Researcher: The target is an immunity 22 family protein from Cellulophaga lytica.

Target sequence: MSNIHLWIGNVNSSENEYDEYFDQDDEICGFCIDTGEEEYDEDFIGAIPKYEKLLDVKDILEDTILSKEEYQKVISICEQKGLNKVNATFYYSDTELKPDIRKMYNGLHYIGLFKSEMA

Starting minibinder sequence: NKKELRKKIRKKILKLRAKLRKYRKEIKEKGSEAYEKFRKIFFEAISVFRKAGLNAENPEQIEKAFEFASELFDELFEELLKEQ

Co-folded model of the target and the binder:
């Protein structure tokens, strides 16, 4: 029964720039900078390539392991944030992390912590 | 080193996710039941690959695990297309 932190958004970065955010090389990665951690556990990350075009939120959620019962809640939160059409998402399974709801991560909005269907 | 191997695993997972997107359109045309089966199997295969990758001692073992997972996805996709 793992939970995932979920981010969703509409970003204009190139696919390479978007993906490089997660790269843990000799330099501290973008995700580590934004979380304030020295590293993240790559076993917990659901890093997903961005789309070129915009999708409905329910369609991009199909790239995630989000539990189906959480879909409507996530869609409603996205609507409240003005996120009806989106092109990117990622998730992270570490429930000890405390994302800042006011902060953008790789240009995405933090949506919350939700049940997942899989580990 | 361990960080480099895990980064390689993540990059390979990105390629497997691209296969899901590539096949999604055609599988959805077969119906939502076939699509949900394909999607669930895909995420299980990702989990198997990640576990195998975590036990890898070198990049070659990660490559072999990736090729196995990639071939299984191709075979599953072809089998689902033949169901008519």
């Amino acid at each position: 029964m793992s939970n995932i932190h979920l981010w969703i958004g509409n970003v204009n970065s190139s696919e390479n720039e978007y993906d490089e955010y997660f790269d843990q090389d000799d330099e501290i990665c973008g995700f580590c900078i934004d979380t304030g951690e020295e590293e993240y556990d790559e076993d917990f990350i659901g890093a997903i390539p961005k789309y070129e075009k915009l999708l409905d939120v329910k369609d991009i959620l199909e790239d995630t392991i989000l539990s189906k019962e959480e879909y409507q809640k996530v869609i409603s939160i996205c609507e409240q944030k003005g996120l009806n059409k989106v092109n990117a998402t990622f998730y992270y399974s570490d429930t000890e992390l405390k994302p800042d709801i006011r902060k953008m991560y790789n240009g995405l909005h933090y949506i919350g912590l939700f049940k997942s269907e899989m580990a | 080193n361990k960080k480099e191997l895990r980064k390689k695993i993540r990059k390979k997972i990105l390629k497997l996710r691209a296969k899901l997107r590539k096949y999604r359109k055609e599988i959805k045309e077969k119906g939502s039941e076939a699509y949900e089966k394909f999607r669930k199997i895909f995420f299980e295969a990702i989990s198997v690959f990640r576990k195998a990758g975590l036990n890898a001692e070198n990049p070659e073992q990660i490559e072999k695990a990736f090729e196995f997972a990639s071939e299984l996805f191709d075979e599953l996709f072809e089998e689902l297309l033949k169901e008519q």

All structures and binding effects here are computed, not measured.

Does binding survive the binder edit K28N intact?

Modeller: No, it is predicted to weaken sharply. The binder's Lys28, in helix 1, forms a salt bridge with target Glu62, and with neutral Asn no reliable pose emerges. The lost charge may matter, though that contact hardly explains so large a drop. The starting design remains the current lead.

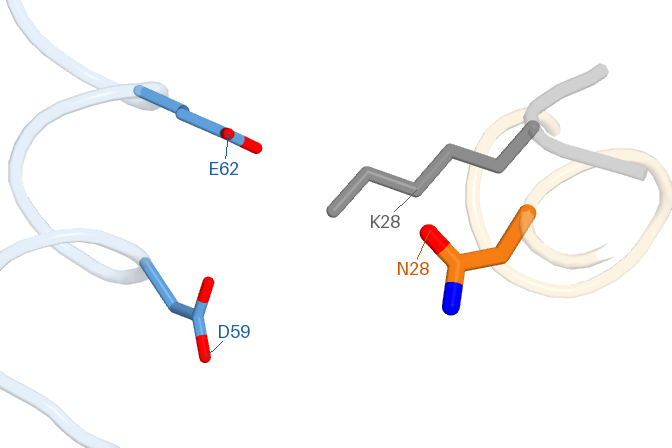
K28N overlaid on the earlier pose, with the old side chain gray, the new one orange, and target Asp59 and Glu62 blue. Throughout, dashed lines are the polar contacts of just the one model drawn; the discussion ignores those that don't recur across predictions.

Researcher: Is R6Y+R10L+K11H+L14Y likely to harm binding?

Modeller: Yes, it is predicted to be very harmful, leaving no dependable pose. In helix 1, Arg10 and Lys11 pair with target Asp19 and Asp23, while Leu14 rests against target Ile48 and Pro49. Removing positive charge beside those acids is a plausible cause.

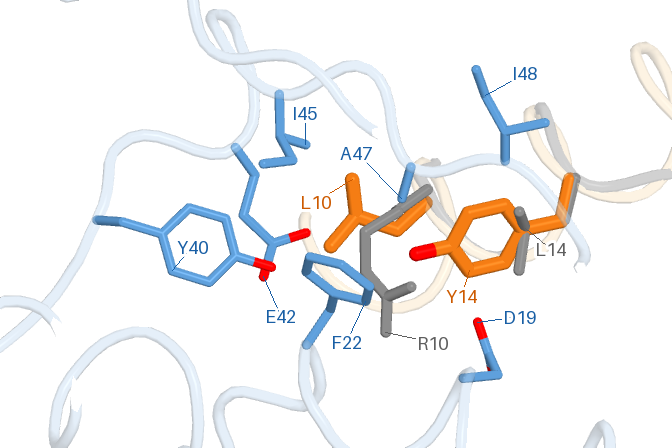
L14Y and R10L overlaid on the earlier pose, near target Asp19, Phe22 and Ile48.

Researcher: Does binding rise after F42Q?

Modeller: Yes, predicted binding rises, making this the current lead. In helix 2, Phe42 has no stable target contact, and Gln only grazes target Glu62. A polar side chain may suit that acidic neighbour better, but the contacts don't clearly explain the gain.

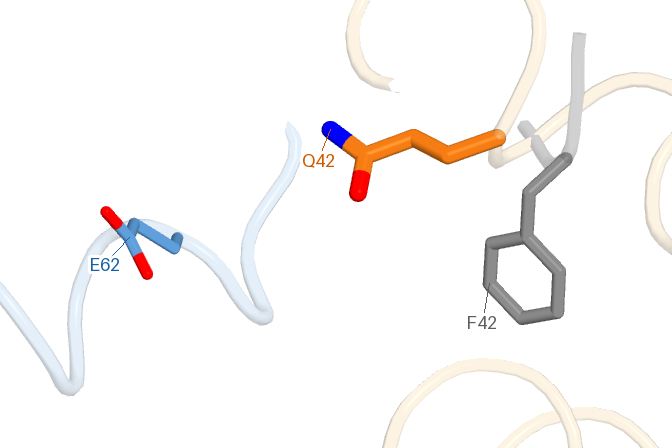
F42Q beside target Glu62.

Researcher: Briefly: R6K+I9T+A18R+I46L and binding?

Modeller: A large predicted improvement, and this becomes the current lead. Where Ala18 in helix 1 has no lasting contact, Arg forms salt bridges with target Glu15 and Asp19 and lies against Pro49. The binder's Lys6 settles against target Glu42, while Thr9 and Leu46 make no steady contact. The added charge pairing may help, though no edit is isolated.

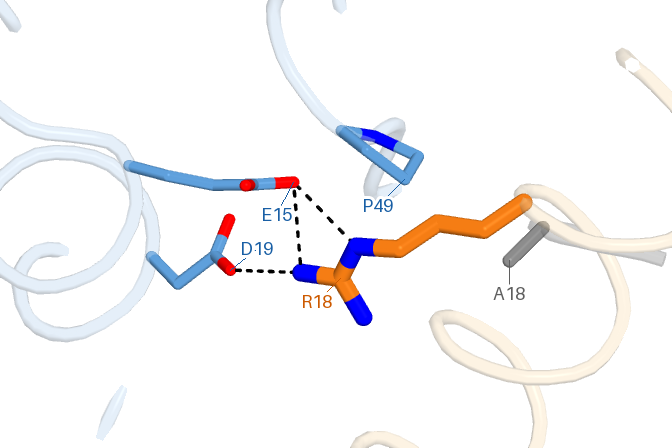
A18R with target Glu15, Asp19 and Pro49.

Researcher: Is the I13K+R17F+K30L+L54I design a poorer binder than the current lead?

Modeller: No, it is predicted to bind better, and it becomes the current lead. Unlike Ile13, Lys13 in helix 1 reaches the target, hydrogen bonding to the backbone of Glu42, Asp43 and Ile45. The binder's Phe17 gives up arginine's hydrogen bonds but covers the nonpolar target stretch from Gly46 to Pro49. In helix 2, Ile54 meets target Asp43 and Phe44, while Leu30 in helix 1 stays out of contact. The credit cannot be divided among them.

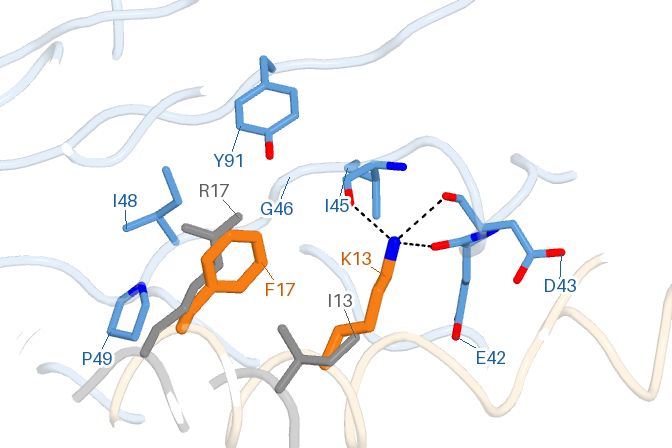
R17F and I13K with target Glu42, Asp43, Ile45, Ile48 and Pro49.

Researcher: With R10N+R18N+E36D+F43Y, would the binder hold on more firmly?

Modeller: No, far less firmly, by prediction. The binder's Asn10 loses arginine's salt bridges to target Asp19 and Asp23, and Asn18 loses the one to target Glu15. Asp36 still pairs with target Lys68, and Tyr43 still meets target Ile65. The pose shifts, perhaps because neutral amides anchor helix 1 poorly among acids.

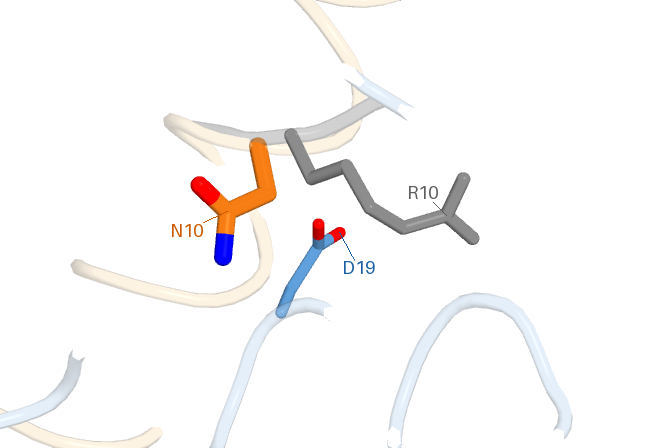
R10N near target Asp19, with the old binder overlaid on the new pose.

Researcher: Does binding survive K6Y+K8H+R10M+E36D intact?

Modeller: No, it is predicted to weaken. The binder's Met10 still lies against target Glu42 and Ile45 but cannot pair with Asp19 or Asp23. Tyr6 likewise gives up salt bridges to target Asp41 and Asp43. Packing alone seems a poor substitute for charge here.

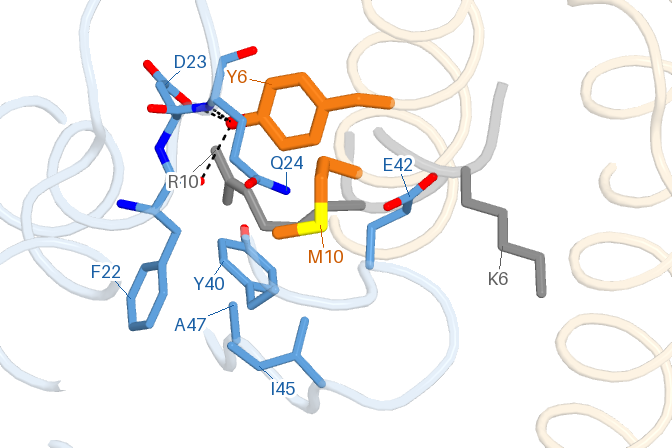
R10M and K6Y with target Asp23, Gln24, Glu42 and Ile45.

Researcher: Is R10N+L14M+K28R+L46F likely to be harmful?

Modeller: Yes, the expected harm is large. The binder's Asn10 retains only target Glu42 as a partner, and Met14 moves from target Pro49 to Asp19 and Phe22. Arg28 loses lysine's salt bridges to target Asp59 and Glu62, and Phe46 only brushes target Met118. These losses may add up.

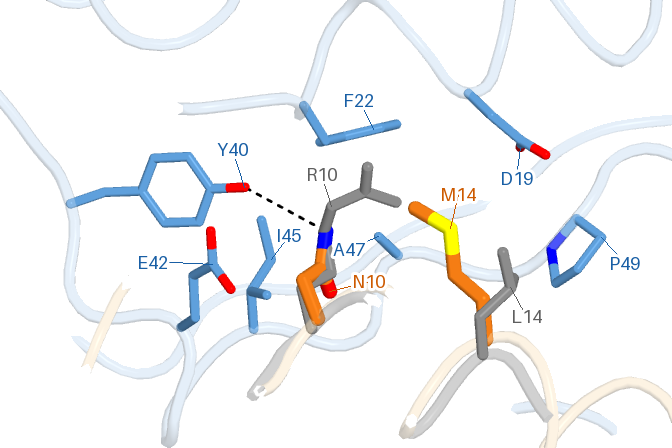
R10N and L14M with target Asp19, Phe22, Glu42 and Pro49.

Researcher: Does binding rise after K6R+F17H+R21I+Y35F?

Modeller: No, predicted binding falls. In helix 1, Ile21 keeps some packing but loses arginine's hydrogen bonds to target Pro49, Lys50 and Tyr51 and its salt bridge with Asp63. His17 touches only target Ile48, and Phe35 lacks the hydroxyl that bonds to target Glu62. Both polar and nonpolar losses probably contribute.

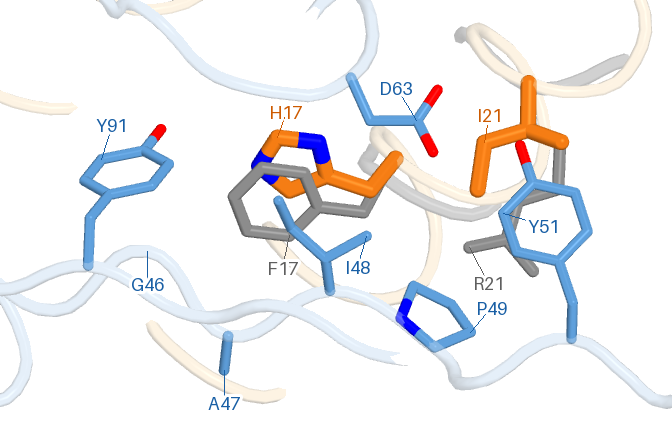
R21I and F17H with target Ile48, Pro49, Tyr51 and Asp63.

Researcher: Briefly: K3S+K8R+R24N+K28A and binding?

Modeller: It is predicted to be badly impaired, and the binder cannot be placed reliably. In the current lead, Arg24 and Lys28 of helix 1 engage the target's acidic cluster of Asp59, Glu62 and Asp63. Neutralizing them plausibly releases that end of the helix.

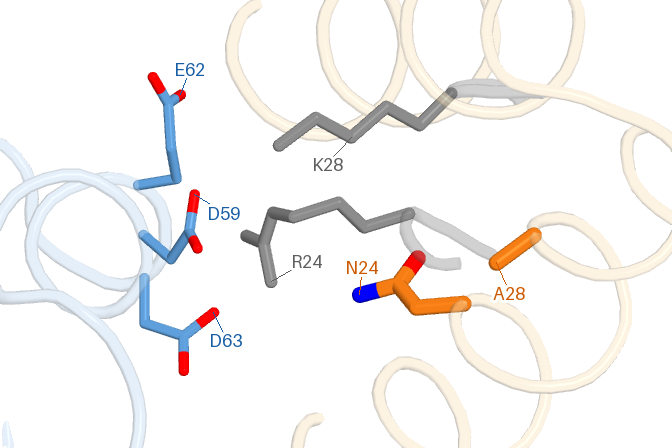
R24N and K28A with target Asp59, Glu62 and Asp63.

Researcher: Is the L14V design a poorer binder than the current lead?

Modeller: No, it is predicted to be about equivalent, and the edit is not carried forward. Both Leu and Val at this helix 1 position rest on target Pro49, so a smaller aliphatic side chain appears sufficient.

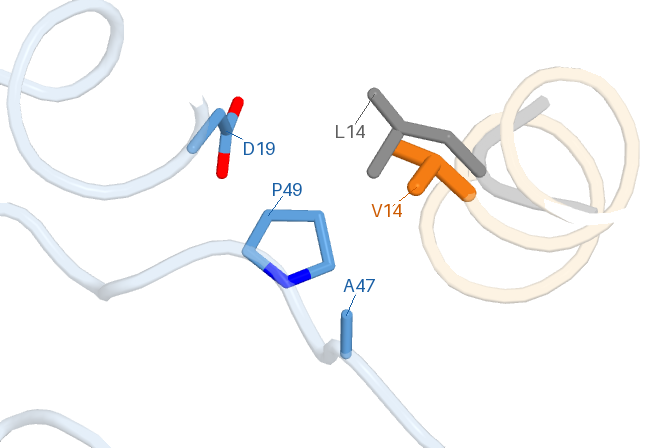
L14V with target Asp19, Ala47 and Pro49.

Researcher: Would K3A+R10E+K13E+R18L give a firmer hold?

Modeller: No, the computed hold is far weaker, with no trustworthy pose. The binder's Arg10 and Arg18 pair with target acids, and Lys13 donates hydrogen bonds to the target backbone. Neither Glu nor Leu can do those jobs, and the new negative charges probably repel this surface.

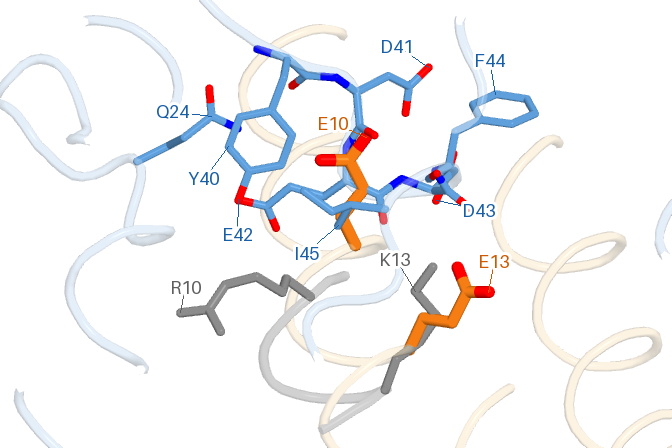
R10E and K13E overlaid on the earlier pose, near target Asp41, Glu42, Asp43 and Ile45.

Researcher: Does binding survive K3P+K7N+F43Q+I54V intact?

Modeller: No, modelled binding weakens greatly, and the pose is uncertain. In helix 2, Phe43 lies against target Ile65 and Glu117, and Ile54 against target Asp43 and Phe44. Smaller replacements may loosen that packing, while Asn7 cannot keep lysine's salt bridge with target Glu39.

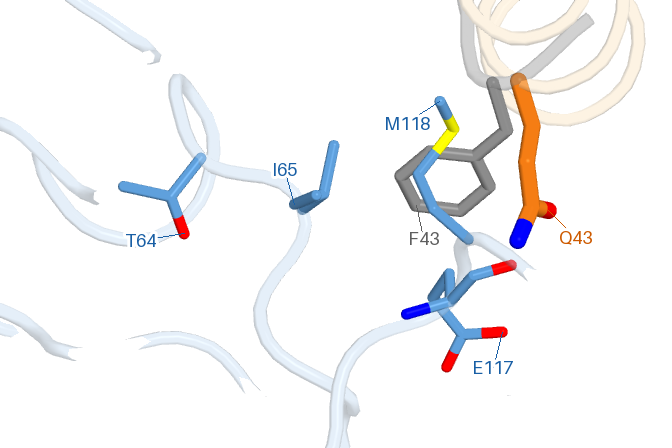
F43Q overlaid on the earlier pose, near target Ile65, Glu117 and Met118.

Researcher: Is R21F+R24H+Y35I+G53D likely to harm binding?

Modeller: Yes, severe harm is predicted, with no convincing pose. The binder's Arg21, Arg24 and Tyr35 supply a polar network around target Tyr51, Glu62 and Asp63 that the replacements are unlikely to reproduce. Asp53 may also put a negative charge beside target Asp43.

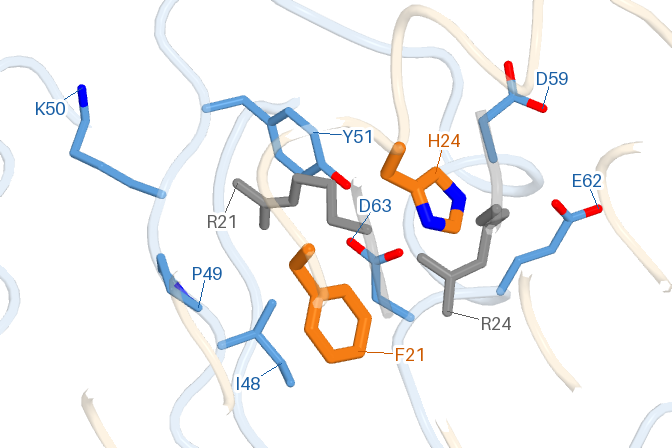
R21F and R24H with target Tyr51, Glu62 and Asp63.

Researcher: Does binding rise after K7S+T9E+R39A+F43Y?

Modeller: No, it falls steeply in the prediction. In the current lead, Lys7 pairs with target Glu39, Thr9 bonds to target Asp43, Arg39 bonds to target Tyr71, and Phe43 meets target Ile65. The edits make the binder more negative, which may hurt, but without a reliable pose the cause is unclear.

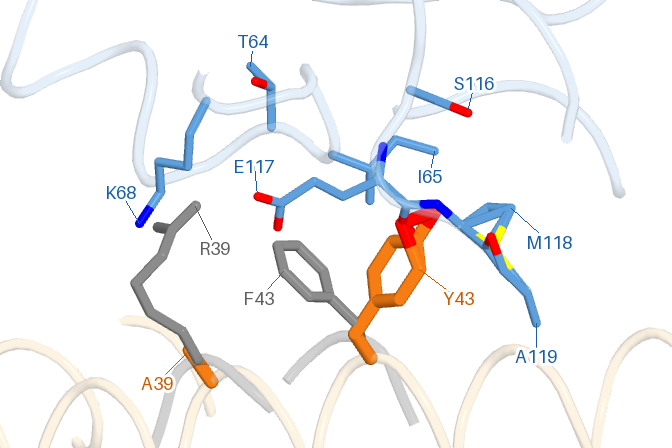
F43Y and R39A with target Ile65, Lys68, Glu117 and Met118.

Researcher: Briefly: R10E+R24E+L46T+S47A and binding?

Modeller: A large predicted loss, with no settled pose. The binder's Arg10 pairs with target Asp19 and Asp23, and Arg24 with target Asp63, so reversing their charges probably turns attraction into repulsion. Leu46 and Ser47 in helix 2 both touch target Met118, and that packing may suffer too.

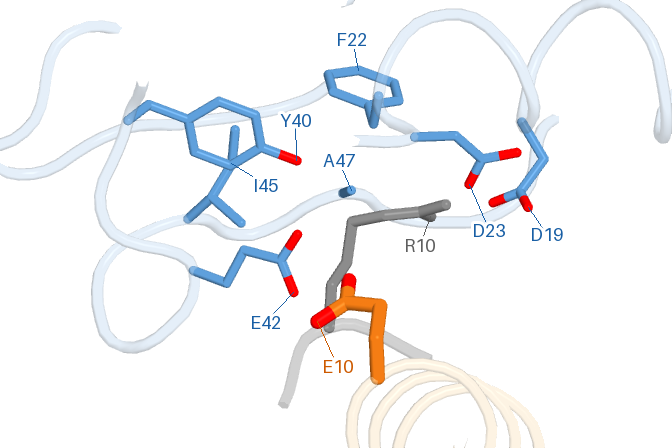
R10E overlaid on the earlier pose, near target Asp19, Phe22 and Asp23.

Researcher: Is the K8R+R10I+R21L+L46F design a poorer binder than the current lead?

Modeller: Yes, it is predicted to be much poorer, and its placement is unresolved. Hydrophobic side chains cannot replace the salt bridges from the binder's Arg10 and Arg21 to target Asp19, Asp23 and Asp63, which may explain the loss.

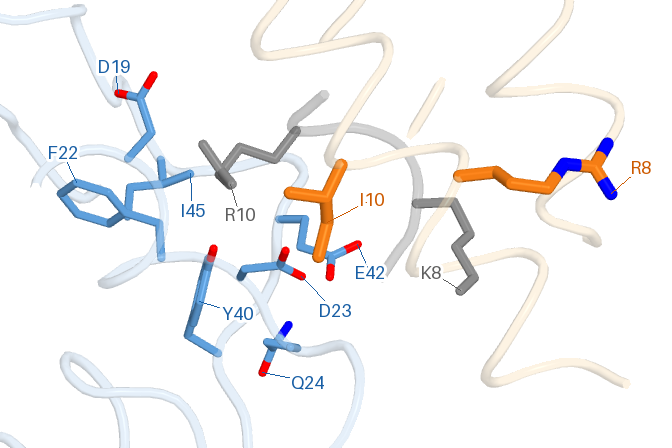
R10I and K8R with target Asp19, Asp23 and Glu42.

Researcher: With R10K+R24E+Y35W+S47A, would the binder hold on more firmly?

Modeller: No, it is expected to hold far less firmly. The binder's Lys10 still pairs with target Asp23 but not Asp19. Glu24 loses arginine's grip on target Glu62 and Asp63, Trp35 leaves target Glu62, and Ala47 leaves target Met118. With so much changed, it is unclear whether Lys alone could replace Arg10.

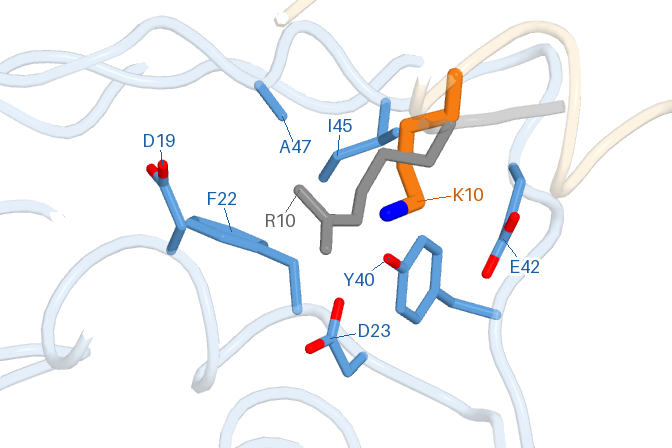
R10K with target Asp19, Asp23, Glu42 and Ile45.

Researcher: Which design is best overall?

Modeller: The one carrying F42Q, R6K+I9T+A18R+I46L and I13K+R17F+K30L+L54I. It is predicted to bind far better than the start, and its interface is modelled with confidence.

Final sequence: NKKELKKKTRKKKLKLFRKLRKYRKEIKELGSEAYEKFRKIQFEALSVFRKAGINAENPEQIEKAFEFASELFDELFEELLKEQ

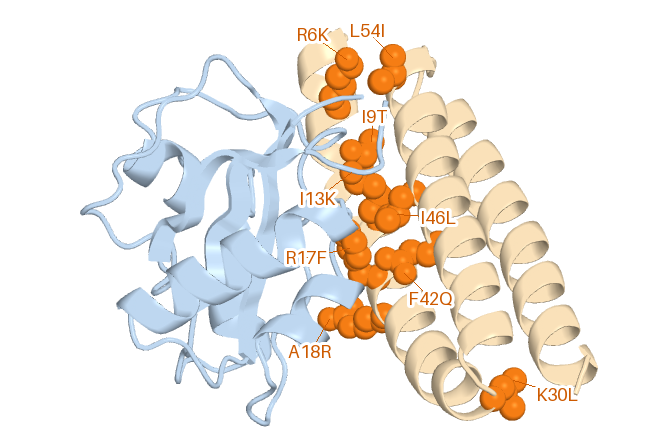
The final complex, with the target pale blue, the binder pale orange, and side chains that differ from the start as orange spheres.

Researcher: What does this target want from a binder?

Modeller: The predictions favor long, positive side chains along helix 1. Arg10, Lys11 and Arg18 face target Glu15, Asp19 and Asp23, while Arg21, Arg24 and Lys28 face target Asp59, Glu62 and Asp63. The binder's Lys6, Lys7 and Lys13 hold the target loop from Glu39 to Ile45.

Between those charges they favor nonpolar packing around target Pro49, from the binder's Phe17 and either Leu or Val at position 14. On helix 2, hydrophobic Phe43, Leu46 and Ile54 cover target Ile65, Met118 and Phe44, respectively. Polar Tyr35 and Gln42 hydrogen bond to target Glu62, and Arg50 to target Asp43 and Ser93.

They disfavor neutralizing or reversing the positive face, particularly at binder positions 10, 21, 24 and 28. Only K28N, F42Q and L14V are tested alone, so the overall pattern is better supported than most individual preferences.